Designing a minibinder against archaeal QueD

The starting design is a 67-residue minibinder that lays its first strand and second helix against an archaeal 6-carboxytetrahydropterin synthase, QueD. Every structure and outcome here is computed, and none comes from a binding experiment.

Target sequence: MRIGKSIMMSCAHFLRGYKGKCANVHGHTYKIEVMLDGEVKDGFVMDFYDLKEIMEQEIFTPYDHKLLNEIAPFDKINPTAENIASEFARRVKLKTKIDTTVRVYESPTTWAEARAE

Starting binder: GKNKEKKAVFDFMVDGMTEKDIRREIRKYKKIDVDYNKEDGLYSIRAKEEDLIDIMVKLTNFYKKIQ

This is the structural model for those sequences.
């Protein structure tokens, strides 16, 4: 059974190893969708309040309004939508112990999706 | 280190805010460009690099208050 929750989070980044415009600081309003694929126990995969708290602790509080390049792991890997999705999926999976998919939108029509199993 | 100003862009993905709302909220910042991209459905806000984080915070907090 799949459940999901989304948040909005504004971050700045720049991409290393790119020429021209990519070297400049760029800000995005990200839409972050977190999906859990788990067993239903007593009518729940997880209480949505608990999912909200985990997303606040693992995603929002560490990264909101930050320059991502200054915060691990993005101090070592480029903060691309792909790498952001992968890290957030890893963080939530470790906390919930439930298979996690994260989708990161940089615009209404452009997104990257990653899975932690 | 010179008088040249570095520019940065904030791609602001929101519903229910107009360009007028955005310009009003960030009116104290100088040399601002605001463009709405209809194809992408977002505002591209060009500002001084030094102001970018403050603009992001101000606009995001305003949007949350009107939800």
């Amino acid at each position: 059974m799949r459940i999901g929750k989304s948040i909005m989070m504004s971050c700045a980044h720049f991409l290393r190893g790119y020429k021209g415009k990519c070297a400049n600081v760029h800000g995005h309003t990200y839409k972050i969708e977190v999906m859990l694929d788990g067993e239903v126990k007593d009518g729940f995969v997880m209480d949505f309040y608990d999912l909200k708290e985990i997303m606040e602790q693992e995603i929002f509080t560490p990264y909101d309004h930050k320059l991502l390049n200054e915060i691990a792991p993005f101090d070592k890997i480029n903060p691309t939508a792909e790498n952001i999705a992968s890290e957030f999926a890893r963080r939530v999976k470790l906390k919930t112990k439930i298979d996690t998919t994260v989708r990161v939108y940089e615009s209404p029509t452009t997104w990257a999706e990653a899975r932690a199993e | 280190g010179k008088n040249k100003e570095k520019k940065a862009v904030f791609d602001f993905m929101v519903d229910g805010m107009t360009e007028k709302d955005i310009r009003r909220e960030i009116r104290k910042y100088k040399k601002i460009d605001v463009d709405y991209n209809k194809e992408d459905g977002l505002y591209s806000i060009r500002a001084k690099e030094e102001d970018l984080i403050d603009i992001m915070v101000k606009l995001t907090n305003f949007y949350k208050k009107i939800q």

On the binder's strand, Val9 and Asp11 pair with the target backbone along Gly27 and Thr29, while Phe10 and the nearby loop residue Met13 rest on the surface. The helix sets Met56, Val57 and Thr60 against the region around target Ser10 and His65. Each design mutates the reference, meaning the best binder so far, and is compared with it.

1. Binder Met56 lies against target Ser10, Cys11 and Ala12, so what does p.Met56Asn do? It is predicted to weaken binding greatly. The model can no longer place the binder with confidence, which suggests that a short, polar amide cannot fill the space that methionine's flexible, nonpolar chain occupies.

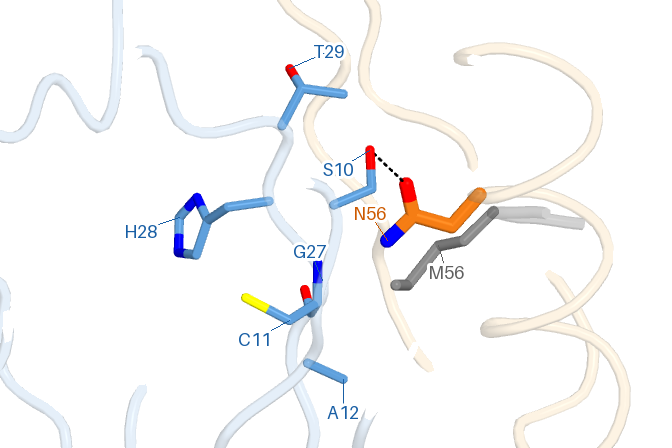
The p.Met56Asn site, with the old side chain in gray, the new one in orange and target residues, including Ser10, Cys11 and Ala12, in blue. Dashes in these pictures mark polar contacts in a single prediction; some don't hold up in repeat predictions, and the text doesn't count them.

2. What if p.Met56His, at that same spot, comes with p.Phe10Leu, which replaces a ring touching target Ser10, Gly27 and His28? By the model, this design is far less likely to bind. No reliable arrangement emerges. Histidine may be too rigid and leucine too small, but their effects cannot be separated.

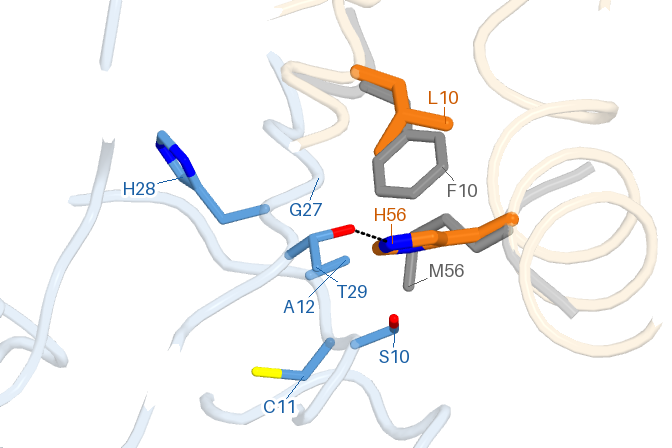
The mutations p.Met56His and p.Phe10Leu near target Ser10, Ala12, Gly27 and His28.

3. Binder Thr18 has no lasting contact with the target, while Glu49 leans on target Val25. How do p.Thr18Ser and p.Glu49Val fare together? They are predicted to weaken binding. Val49 has no steady partner, and binder Tyr63 leaves target Met8. Valine may simply be too short to reach, though the loop mutation could contribute.

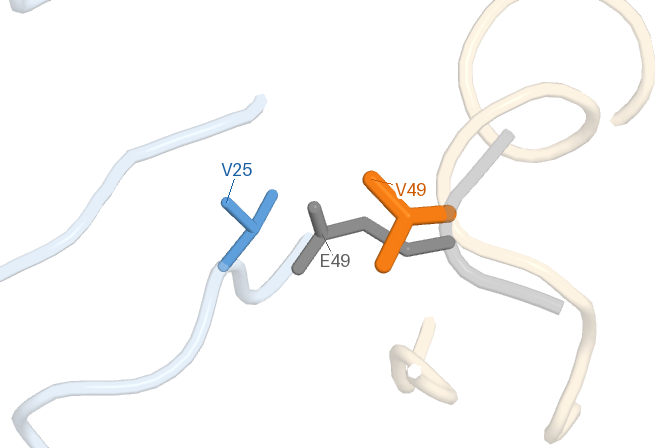
The p.Glu49Val site and target Val25.

4. In the binder, Ala8 grazes target Val25, Asp11 hydrogen-bonds to target His26, and Tyr63 rests on target Met8. What follows from p.Ala8Gly, p.Asp11Asn and p.Tyr63Arg? Binding becomes less likely in the model. Asn11 keeps the backbone pairing but trades His26 for target His28, Gly8 still grazes Val25, and Arg63 only brushes target Met8 and Thr29. Binder Val9 and Leu52 gain contacts with Val25. Losing the negative charge at 11 is one possible cost, and a strand loosened by glycine is another.

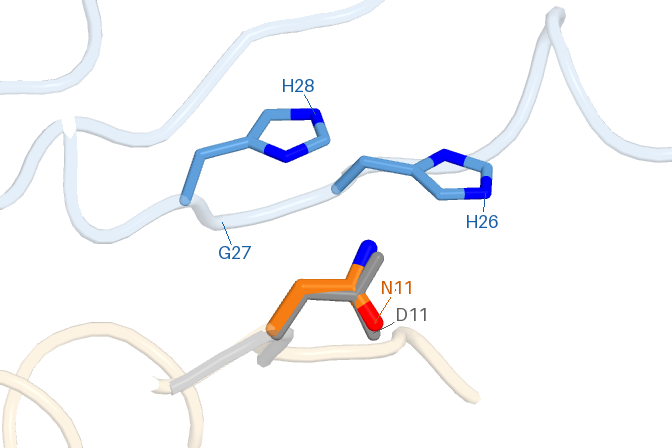
The mutation p.Asp11Asn beside target His26, Gly27 and His28.

5. Binder Ile53 lightly touches target Ala12 and His65. What happens with p.Ile53Glu plus p.Tyr63Phe, which removes the hydroxyl from the ring on target Met8? The prediction is much weaker binding, with no dependable placement of the binder. A charge at a nonpolar helix position seems the likelier cause, although neither mutation is tested alone.

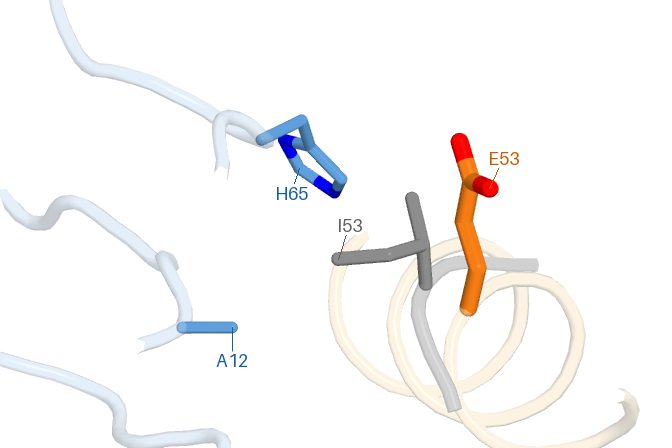
The p.Ile53Glu site with target Ala12 and His65.

6. Binder Phe12 skims target Thr29, and Met13 lies across target Thr29, Ser107 and Pro108. Where do p.Phe12Tyr and p.Met13Phe take the design? They leave it less likely to bind, by the model. Its position on the target is uncertain, so contacts offer no explanation. Either the added hydroxyl or the stiffer side chain at 13 might fit poorly.

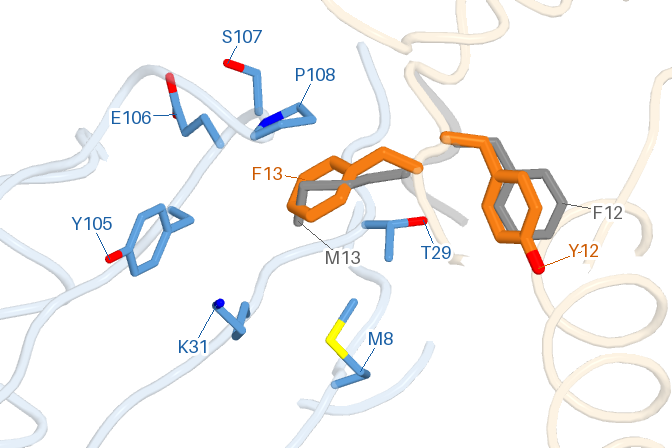
The mutations p.Met13Phe and p.Phe12Tyr near target Thr29, Ser107 and Pro108.

7. What about p.Asp11Tyr, p.Leu52Met and p.Tyr63Glu, which alter the partners of target His26 and Met8, along with a leucine that brushes target Ala12 and Val25 through Gly27? Together they are predicted to weaken binding. Tyr11 keeps the backbone pairing and lies against target His26 and His28, but Met52 and Glu63 hold nothing steadily. Binder Met56 and Thr60 turn to target His65, giving up target Ala12 and Ser10 respectively. The missing charge at 11 may matter, as may the rearranged helix contacts.

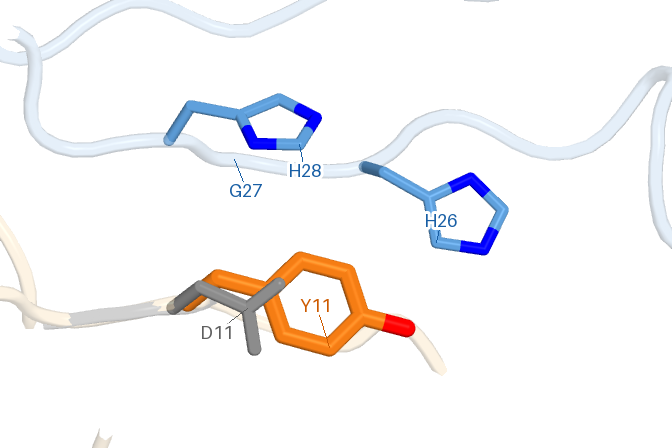
The mutation p.Asp11Tyr alongside target His26, Gly27 and His28.

8. Binder Asp40 sits at the fringe of target Ser107 and Pro108. How does p.Asp40Phe do when joined by p.Leu52Met and p.Met56Phe, at the helix positions bordering target Ala12? The model rates this design far less likely to bind and finds no trustworthy complex. A bulky ring at 56 may crowd the target strand, though the other mutations could share the blame.

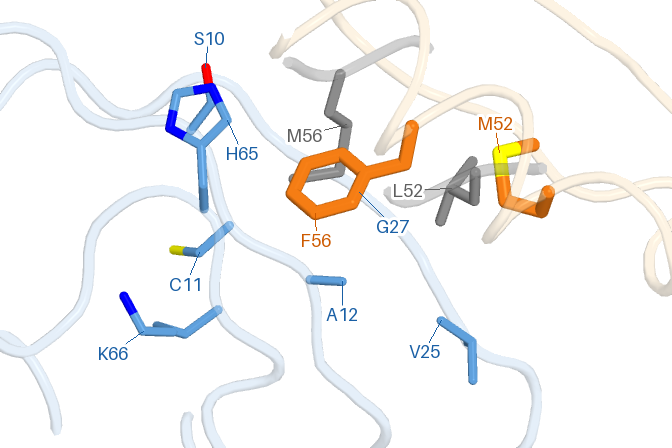
The mutations p.Met56Phe and p.Leu52Met near target Ser10, Cys11, Ala12 and Val25.

9. Binder Val57 touches target His65, so what difference does the extra carbon of p.Val57Leu make? Predicted binding is essentially unchanged, and the starting design remains the reference. Leu57 still meets His65, and binder Thr60 moves its hydrogen bond there from target Ser10. Binder Met56 loses target Ala12, and Tyr63 loses target Met8. The position seems to accept either branched, nonpolar side chain.

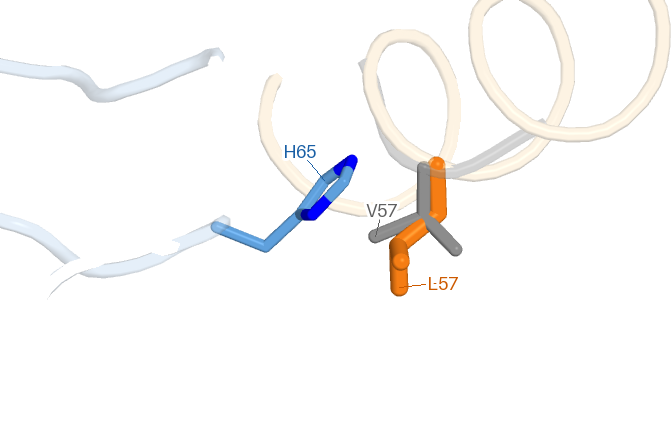
The p.Val57Leu site next to target His65.

10. What does p.Glu49His do alone, at the position leaning on target Val25? It is predicted to weaken binding. Yet His49 keeps that contact, and binder Leu52, Met56 and Thr60 gain packing against target Val25, His65 and Ser10 respectively. The contacts do not explain the result. Both valine and histidine remove a negative charge here, which may be what matters.

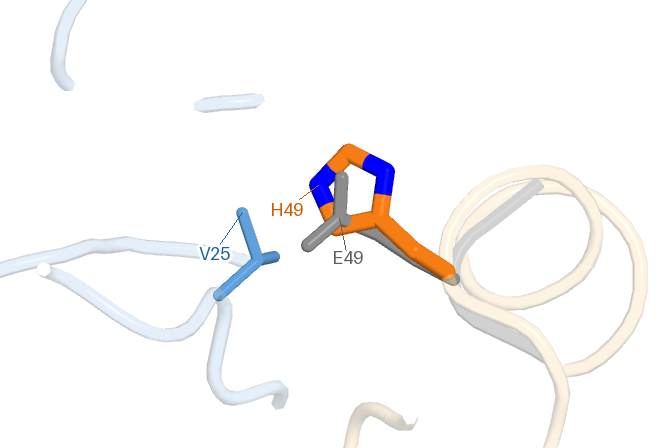
The mutation p.Glu49His with target Val25.

11. Ser44 and Ala47, on the binder's third strand, have no persistent contact with the target. What comes of p.Ser44Asp and p.Ala47Ile? By the model, the design is more likely to bind, and it becomes the reference. Neither new residue engages the target steadily, although binder Met56 now reaches target His65. The effect is presumably indirect: isoleucine suits strands and may steady the fold, while aspartate adds negative charge.

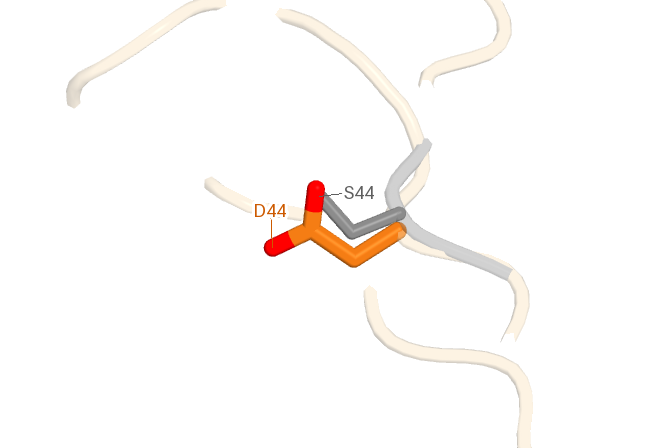
The p.Ser44Asp site, with no target residue near enough to be drawn.

12. On the binder's helix, Thr60 hydrogen-bonds to target Ser10, Asn61 has no regular partner, and Lys64 grazes target Met8 and Phe60. What happens when p.Thr60Asp, p.Asn61Asp and p.Lys64Glu make them all acidic? This is predicted to strengthen binding greatly, and all three join the reference. Asp60 hydrogen-bonds to both Ser10 and target His65 and nestles against the latter, while Asp61 and Glu64 make no lasting contact. Binder Met13 gains target Lys31 and Leu52 gains target Gly27, as Met56 lets go of His65 and Tyr63 of Met8. A carboxylate bridging serine and histidine is a plausible reason, but the overall shift in charge could also contribute.

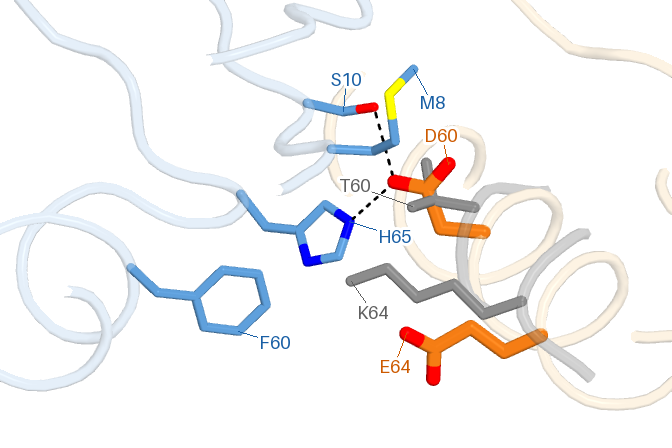
The mutations p.Thr60Asp and p.Lys64Glu with target Met8, Ser10, Phe60 and His65.

13. Binder Asp11 still hydrogen-bonds to target His26. What does p.Asp11Glu, with the same charge on a longer chain, bring? Binding becomes more likely in the model, and the mutation is carried forward. Glu11 keeps the backbone pairing, gives up His26 and lies against target His28. Asparagine made the same exchange in a design that fared worse, so charge combined with reach may be the advantage, though that design carried other mutations.

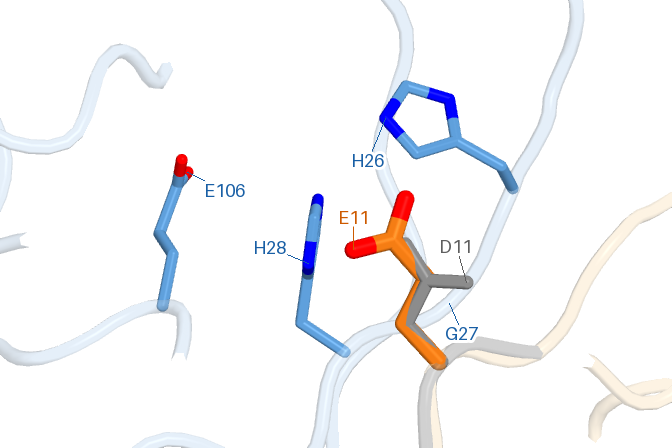
The mutation p.Asp11Glu among target His26, Gly27, His28 and Glu106.

14. In this reference, binder Met56 still spans target Ser10, Cys11 and Ala12. How does p.Met56Val, which keeps the position nonpolar, compare? It is predicted to weaken binding sharply. Val56 reaches only Ser10, and binder Asp60 loses its packing against target His65, although Met13 picks up target Tyr30. Given asparagine, histidine and phenylalanine as well, the site appears to need length and flexibility along with nonpolar character.

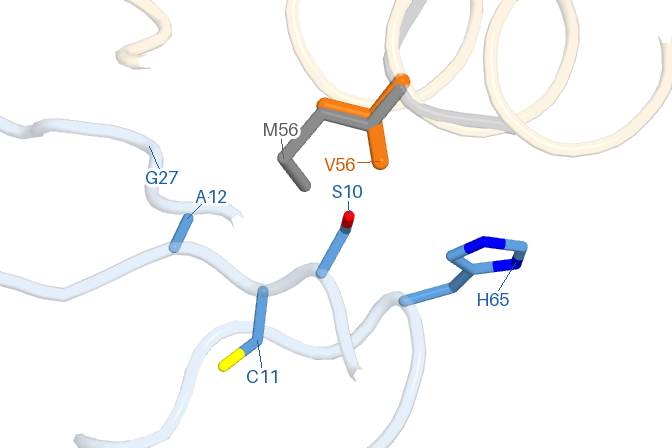
The p.Met56Val site facing target Ser10, Cys11, Ala12 and His65.

15. Binder Phe12 makes only glancing contact with target Thr29, so what is the effect of p.Phe12Glu? The design is far less likely to bind, by the model, and has no convincing bound arrangement. So light a contact hardly explains this. The ring may instead support the binder's own core, which would also fit the setback in the design carrying tyrosine here.

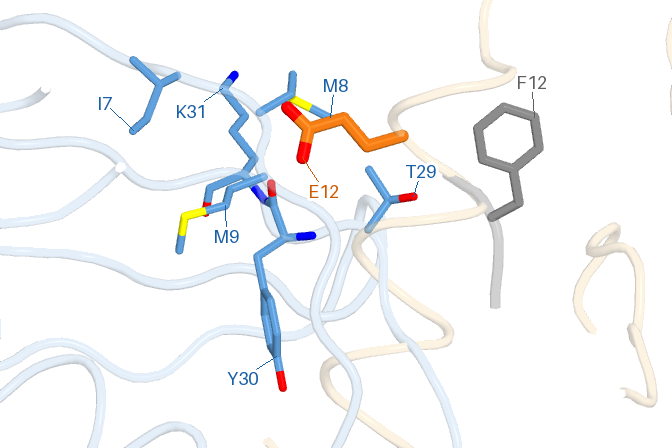
The p.Phe12Glu variant laid onto the reference's pose, near target Met8, Thr29 and Tyr30.

16. Binder Met13 covers target Thr29, Lys31, Ser107 and Pro108, Asp40 skirts the last two, and Val57 meets target His65. What results from p.Met13Asn, p.Asp40Tyr and p.Val57Ser? Much weaker binding is predicted. Asn13 keeps its backbone hydrogen bond to Thr29 but loses Lys31 and Ser107, Tyr40 settles against Ser107, and Ser57 scarcely reaches His65. Shrinking two nonpolar side chains into polar ones probably costs more than the tyrosine supplies.

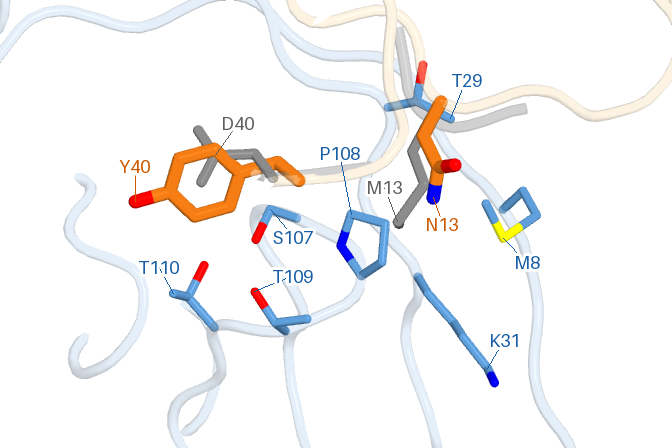
The mutations p.Met13Asn and p.Asp40Tyr near target Thr29, Lys31, Ser107 and Pro108.

The best overall is design 13, which carries p.Asp11Glu, p.Ser44Asp, p.Ala47Ile, p.Thr60Asp, p.Asn61Asp and p.Lys64Glu. The model is confident of its interface and rates it far more likely to bind than the starting design.

Final binder: GKNKEKKAVFEFMVDGMTEKDIRREIRKYKKIDVDYNKEDGLYDIRIKEEDLIDIMVKLDDFYEKIQ

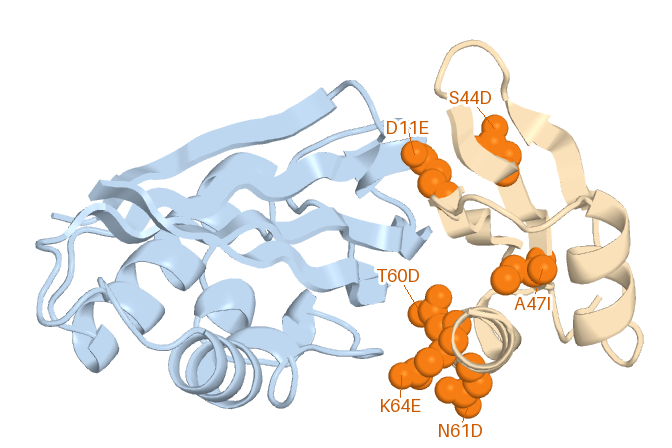
The whole final complex, with the target in pale blue, the binder in pale orange and the side chains that differ from the start as orange spheres.

What, then, does this target want? The predictions favor a binder strand whose positions 9 and 11 pair with the target backbone along Gly27 and Thr29, with phenylalanine at 10, glutamate at 11 beside target His28, and methionine at 13 reaching toward target Ser107 and Pro108. On the helix, they favor methionine at 56 across target Ser10 to Ala12, valine or leucine at 57, and aspartate at 60 between target Ser10 and His65. Support for that aspartate comes only together with binder Asp61 and Glu64, just as Asp44 and Ile47 are supported only as a pair.

The predictions argue against short, polar or ring-shaped replacements for binder Met56, against removing the acid at 49, and against a charge at 12. Less certainly, because the mutations came in groups, they discourage a charge at 53, a neutral residue at 11, and small polar side chains at 13 and 57.